Scientist: A loop tryptophan stands out at this site on the BRCT domain of Leuconostoc citreum DNA ligase. The target sequence is: DETSFFYGKKIVLTGKLEKGSRTEATKWLQDHGAQVTGSVSAKTDLLIAGEDAGSKLDKANALGVTVWDEQAFIEAQAKEGTDK

The binder, a nanobody, starts as: QVQLVESGGGPVEAGGSLRLSCAASGRRVFFYSLAWFRQAPGKEREFLSVLGPGGRSTSIADSVKGRFTMSRDPAKITVYLQMNGLKPEDTAVYYCAATNSLSLRRLRIPSEYTDWGQGTQVTVSS

Structure prediction before any mutation:
């Protein structure tokens, strides 16, 4: 879906998610056109960080990569389902 | 397109405080970064503060750090700029701006923003 906020975004998932699995989150993001990668770089658009996110969170902060927690991701998923 | 309406400006004495509001609306406004800029007479627009989507990513200009605080109403797409310890040098038109960019470095650049409010005047007298 080319109208999705996530379309074309390079996204890293890290840490433990409480409300869903990383596998489910990855599939959802890919279905919405995102590129889910394993490493944070200067080209990363968004890090979604669950519990115990570790060194990837430190790297995202150092590079100025936008970071969402799991709740922010859940809210964004809900907003994607609303056509306003 | 995001519509932005600033309010809360006005005259204030040096040392005083003001809280500016920016009401944002429009399609997919949740996904926008919202920022405050200001423009004093004869000067270019100056970045003050930005909140990314979901209110997680923040940045604030060194020139106002410790005096200005940006916040968001979680129930509405409204952002605030709390300004304390105001000085005559803070006199300016204050603008709210919106973009769907996620890059925190680029969010300090006025040309990165696609939607702007009309501005609200803050005048600080000694």
């Amino acid at each position: 879906d080319e109208t999705s906020f996530f379309y074309g975004k390079k996204i890293v998932l890290t840490g433990k998610l409480e409300k869903g699995s990383r596998t489910e989150a990855t599939k959802w993001l890919q279905d919405h056109g995102a590129q889910v990668t394993g490493s944070v770089s200067a080209k990363t658009d968004l890090l979604i960080a669950g519990e115990d996110a570790g060194s990837k969170l430190d790297k995202a902060n150092a590079l100025g990569v936008t970071v969402w927690d799991e709740q922010a991701f859940i809210e964004a998923q809900a907003k994607e389902g609303t056509d306003k | 397109q995001v519509q932005l309406v600033e309010s809360g400006g006005g005259p204030v004495e040096a040392g005083g405080s003001l809280r500016l509001s920016c009401a944002a609306s429009g399609r997919r406004v949740f996904f926008y970064s919202l920022a405050w800029f200001r423009q004093a007479p004869g000067k270019e627009r100056e970045f003050l503060s930005v909140l990314g989507p979901g209110g997680r990513s923040t940045s604030i200009a060194d020139s106002v750090k410790g005096r200005f605080t940006m916040s968001r109403d979680p129930a509405k797409i409204t952002v605030y700029l709390q300004m304390n310890g105001l000085k005559p040098e803070d006199t300016a038109v204050y603008y709210c701006a919106a973009t769907n960019s996620l890059s925190l470095r680029r969010l300090r650049i006025p040309s990165e923003y696609t939607d702007w409010g009309q501005g609200t005047q803050v005048t600080v007298s000694s």

How do they meet?

Colleague: That tryptophan, target Trp68, lies against CDR2. CDR1 meets the target helix spanning Glu75 to Glu80, and CDR3 reaches the loop around target Gly64. The structures are predictions, and computation rather than measurement decides whether an edit strengthens, weakens or maintains binding. Numbering is sequential along each chain, not by an antibody scheme.

Scientist: What does p.Arg27Gln do in the binder's CDR1?

Colleague: It scores about level with the parent sequence, the best design so far, which stays. Arg27 rests against target Lys84 and hydrogen-bonds to its backbone, while glutamine finds no lasting partner. That contact seems dispensable.

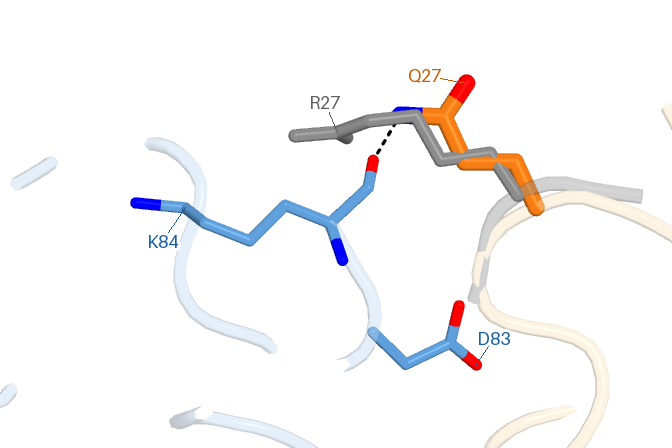
The p.Arg27Gln edit near target Asp83 and Lys84, with the old side chain gray, the new one orange and target residues blue. Only one of the repeated predictions is pictured each time, with dashes for its possible hydrogen bonds; the discussion ignores those that don't recur across predictions.

Scientist: And p.Phe31Trp, in the same loop?

Colleague: Another near tie, so Phe31 remains. Both rings lie against target Phe5, Ala76, Lys79 and Glu80. Tryptophan adds a hydrogen bond to target Asp83, but among other shifts, binder Arg27 and Phe30 lose contacts. Gains and losses may cancel.

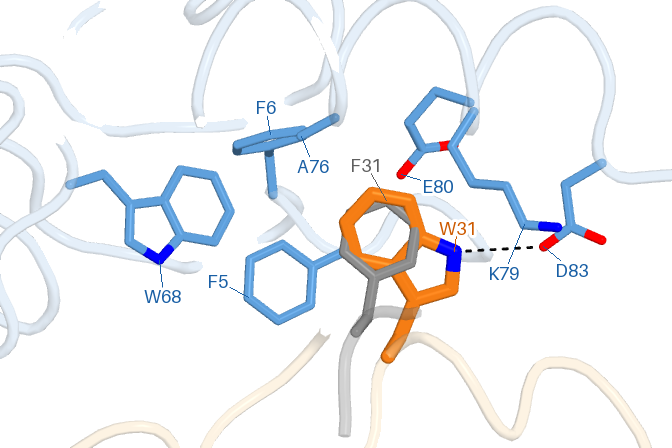
The p.Phe31Trp edit with target Phe5, Ala76, Lys79, Glu80 and Asp83.

Scientist: How does the neighboring p.Phe30Gly fare?

Colleague: It scores below the parent sequence. Binder Phe30 covers target Glu75, Ala76 and Lys79, whereas the glycine variant cannot be placed reliably. Losing the ring's packing on the helix is a plausible cause.

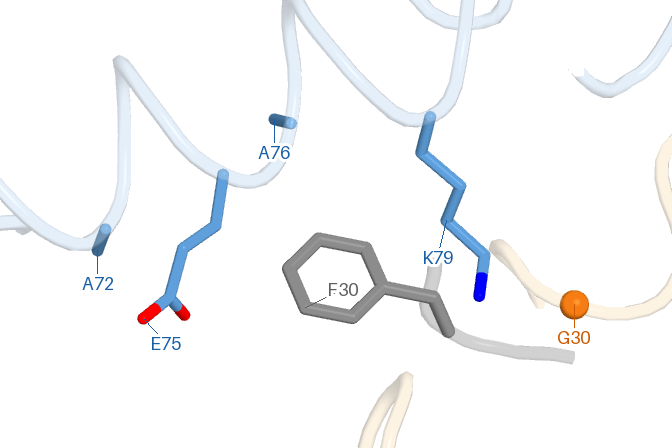
The p.Phe30Gly edit beside target Glu75, Ala76 and Lys79.

Scientist: What about p.Arg56Met in CDR2?

Colleague: That variant is superior by the score and becomes the parent sequence. Arginine's salt bridge to target Asp69 goes, but methionine still touches that residue and also reaches Trp68. Binder Ser57 now meets target Thr66 too. A flexible nonpolar chain beside the tryptophan apparently outweighs the charge pair.

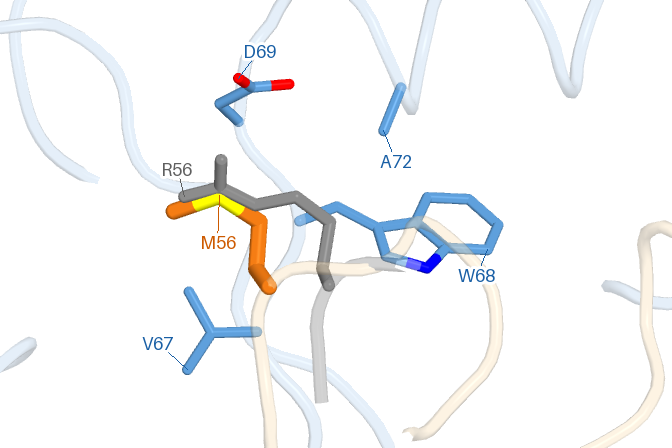
The p.Arg56Met edit with target Trp68 and Asp69.

Scientist: Back in CDR1, what comes of p.Phe31Ile?

Colleague: It scores far below the parent sequence. Phenylalanine spans target Phe5 and the helix, while isoleucine yields no trustworthy placement. Since tryptophan is tolerated, this spot probably needs a broad, flat ring that a short, branched chain cannot mimic.

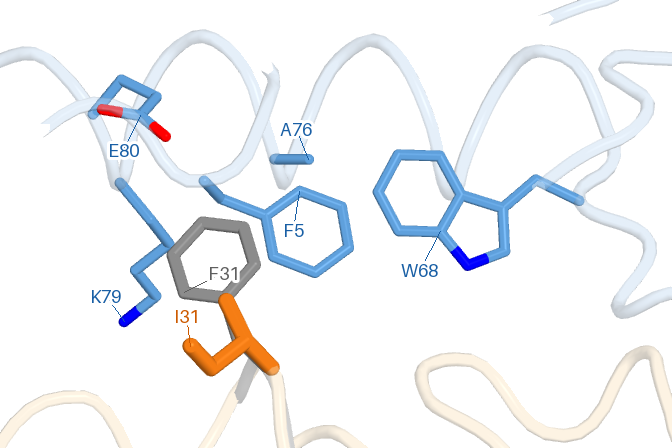
The p.Phe31Ile variant laid onto the earlier design's pose, with target Phe5, Ala76, Lys79 and Glu80.

Scientist: How about p.Arg28Lys, also in CDR1?

Colleague: By the score it is inferior, and is set aside. Arg28 forms a salt bridge with target Glu80, bonds to the Asp83 backbone and touches Lys84. Lysine instead hydrogen-bonds to the target's Thr3 backbone. A new salt bridge from binder Arg27 to target Asp83 seemingly fails to compensate.

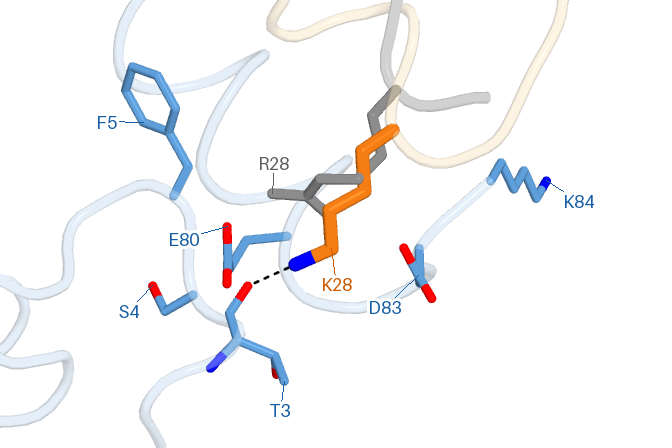
The p.Arg28Lys edit among target Thr3, Glu80, Asp83 and Lys84.

Scientist: And next door, p.Val29Asn?

Colleague: This scores below the parent sequence. Valine only grazes target Asp83, and the variant's docking is uncertain, so the contacts don't explain the drop.

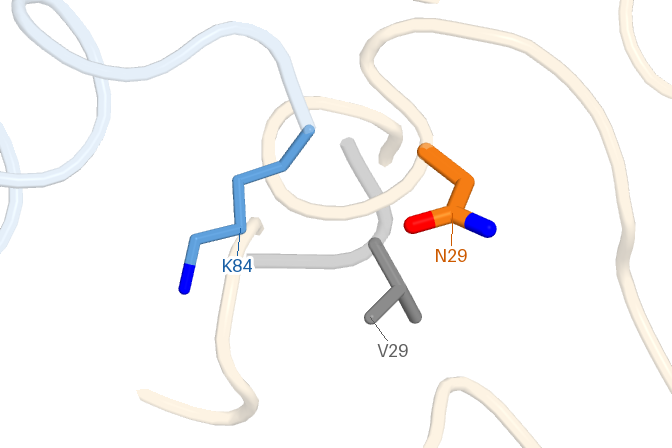
The p.Val29Asn edit with target Lys84.

Scientist: What happens with p.Pro53Leu in CDR2?

Colleague: The variant is inferior by the score. Pro53 makes a backbone hydrogen bond to target Trp68. Leucine trades it for packing against target Phe5 and Trp68, and binder Arg105 loses its bond to the target's Leu63 backbone. Proline's rigidity may hold the loop in a useful shape.

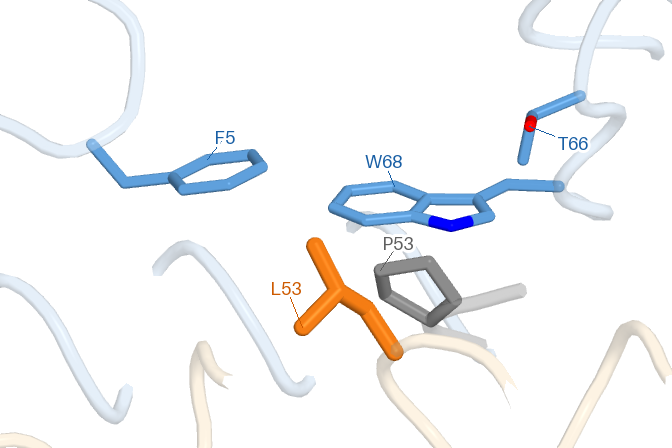
The p.Pro53Leu edit near target Phe5, Thr66 and Trp68.

Scientist: In CDR3, how does p.Ser103Asn compare?

Colleague: It scores above the parent sequence and is carried forward. Serine has no persistent contact, whereas the longer asparagine just brushes target Gly64. Binder Phe31 also gains contact with target Trp68. These small changes leave the reason unclear.

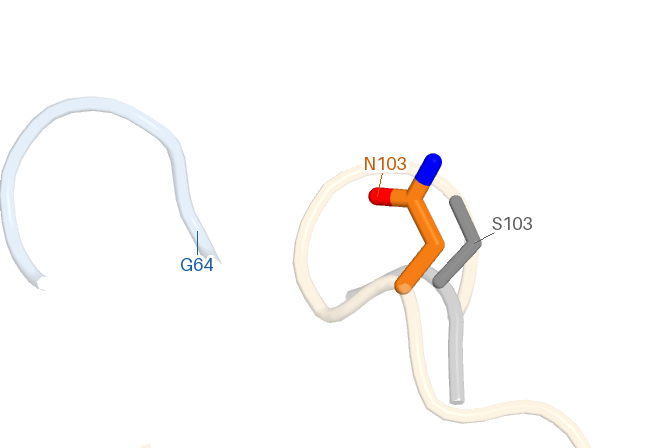
The p.Ser103Asn edit beside target Gly64.

Scientist: And p.Arg105Leu, further along that loop?

Colleague: Superior by the score, so it is kept. Arginine touches target Leu63 and hydrogen-bonds to its backbone, while leucine lies against both Leu63 and Gly64. Binder Asn103 now bonds to that backbone and settles against target Gly64. Elsewhere, binder Met56 gains target Ala72, and binder Phe31 leaves target Trp68. The CDR3 neighbors may be dividing the work, with leucine packing and asparagine bonding.

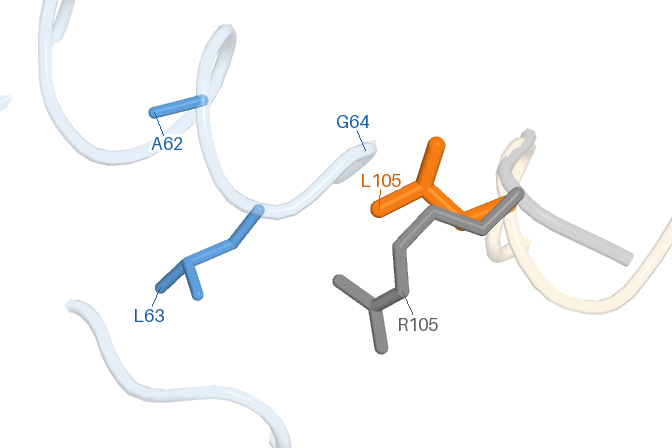
The p.Arg105Leu edit with target Ala62, Leu63 and Gly64.

Scientist: What if p.Arg28Lys in CDR1 comes with p.Gly52Ala in CDR2?

Colleague: Together they score far above the parent sequence, and both are adopted. Lysine gives up arginine's bond to the target's Thr3 backbone but keeps the Glu80 salt bridge. It also rests against target Asp83, bonding to it through its own backbone. Alanine's methyl group offers packing at target Thr66, which glycine hardly reaches, though binder Met56 and Leu105 shed their contacts with target Ala72 and Gly64, respectively. Neither edit can take sole credit: lysine alone is inferior in an earlier parent sequence, and alanine is not tried separately.

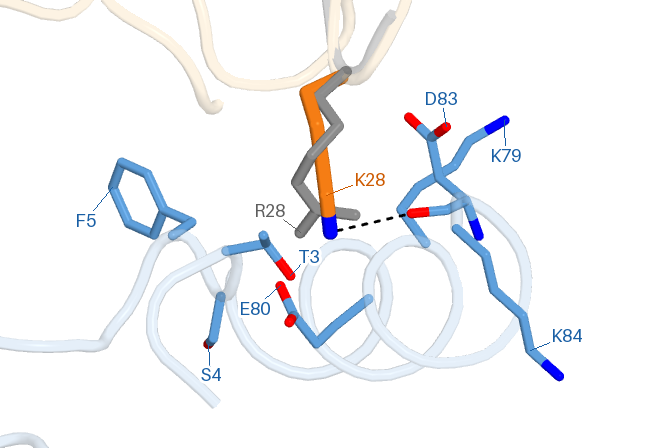
The p.Arg28Lys edit of the paired variant, with target Thr3, Glu80 and Asp83.

Scientist: How do p.Ser57Asp in CDR2 and p.Leu104Asp in CDR3 do together?

Colleague: They score far below the parent sequence. Ser57 touches target Thr66 and hydrogen-bonds to the Val67 backbone, and aspartate holds neither contact. Asp104 retains leucine's packing and backbone bond with target Gly64. Binder Ala52, Met56 and Asn103 also lose contacts. Burying carboxylates against this loop may be costly, but the blame cannot be divided.

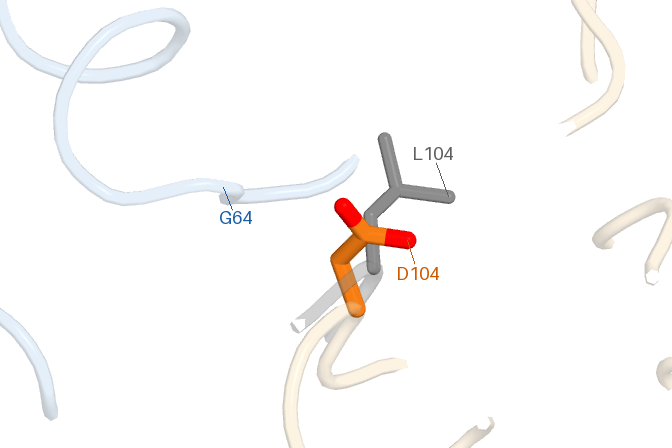
The p.Leu104Asp edit beside target Gly64.

Scientist: What about p.Phe30Tyr in CDR1 with p.Leu104Ala in CDR3?

Colleague: That pair is greatly inferior by the score. Tyrosine keeps target Ala76 and Lys79 but loses Glu75, while alanine preserves the contacts with target Gly64. Binder Ala52 and Ser57 come off target Thr66, and binder Asn103 loses its bond to the Gly64 backbone. The added hydroxyl, the shortened side chain or both could be responsible.

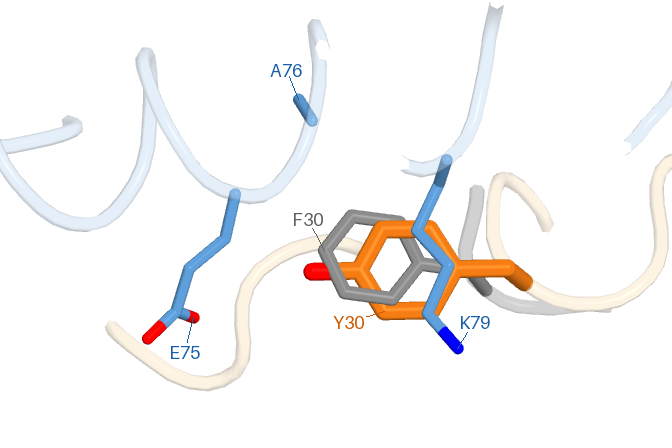
The p.Phe30Tyr edit with target Glu75, Ala76 and Lys79.

Scientist: And p.Phe30Gln alone?

Colleague: It scores below the parent sequence. Of the ring's target partners, glutamine keeps only Lys79. It adds a hydrogen bond to the target's Lys84 backbone, but binder Lys28 loses its bond to target Asp83. A polar link seems a poor substitute for covering the helix.

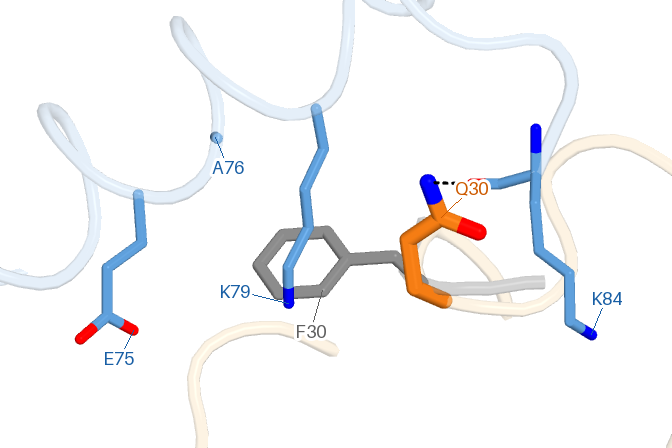
The p.Phe30Gln edit near target Glu75, Ala76, Lys79 and Lys84.

Scientist: Where does p.Phe31Met in CDR1 with p.Ser57Met in CDR2 land?

Colleague: Far below the parent sequence by the score. Met31 retains target Phe5 and Ala76 but misses Lys79 and Glu80. Met57 loses serine's packing and hydrogen bond, merely skimming target Asn61, Val65 and Val67. Binder Phe30 leaves target Glu75, and binder Asn103 loses its bonds to the target backbone. Either edit could contribute.

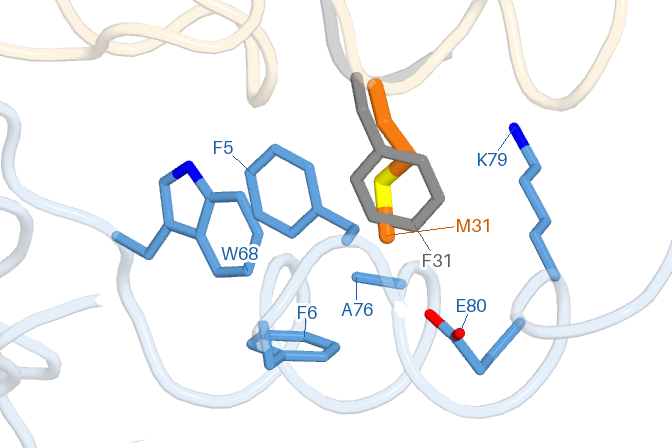
The p.Phe31Met edit with target Phe5, Ala76, Lys79 and Glu80.

Scientist: What does p.Phe30Glu do in CDR1?

Colleague: The variant is far inferior by the score. The ring's helix contacts vanish, and glutamate makes no stable replacement. The binder shifts position, and its Lys28 loses the bond to target Asp83. Repulsion from target Glu75 may compound the lost packing.

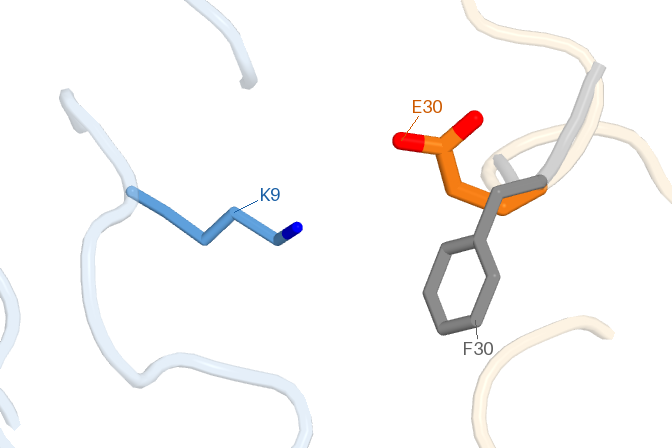
The p.Phe30Glu edit with target Lys9, the old binder laid onto the new pose.

Scientist: Which design is best overall?

Colleague: The one carrying p.Arg28Lys, p.Gly52Ala, p.Arg56Met, p.Ser103Asn and p.Arg105Leu. It scores far above the start, and its interface is predicted with confidence. Its sequence is: QVQLVESGGGPVEAGGSLRLSCAASGRKVFFYSLAWFRQAPGKEREFLSVLAPGGMSTSIADSVKGRFTMSRDPAKITVYLQMNGLKPEDTAVYYCAATNSLNLLRLRIPSEYTDWGQGTQVTVSS

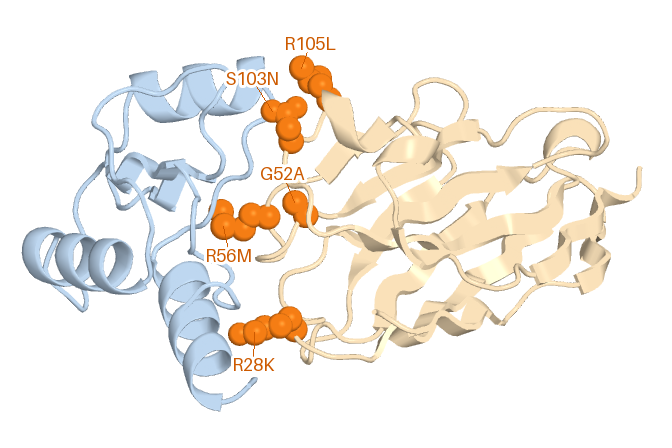
The whole final complex, with the target pale blue, the binder pale orange and side chains that differ from the start as orange spheres.

Scientist: So what does this target want from a binder?

Colleague: In CDR1, the predictions favor aromatic rings against the target helix: phenylalanine at binder position 30, and phenylalanine or tryptophan at 31. Beside them, they favor a positive side chain at 28 that reaches target Glu80.

In CDR2, they favor proline at 53 and nonpolar methionine at 56 around target Trp68, with small residues against target Thr66. These are Ser57, which bonds to the target backbone, and Ala52, supported only in combination with binder Lys28.

In CDR3, Asn103 and Leu105 suit the target's Leu63 and Gly64 by pairing backbone hydrogen bonds with nonpolar packing. Binder Leu104 also holds Gly64, and binder Leu102 contacts target Phe5, Lys9, Asp45 and Thr66, though no variant isolates either leucine.

The predictions disfavor glycine, glutamine or glutamate at binder position 30, isoleucine at 31, asparagine at 29 and leucine at 53. Replacing Ser57 or Leu104 also looks risky, although that evidence comes only from paired edits.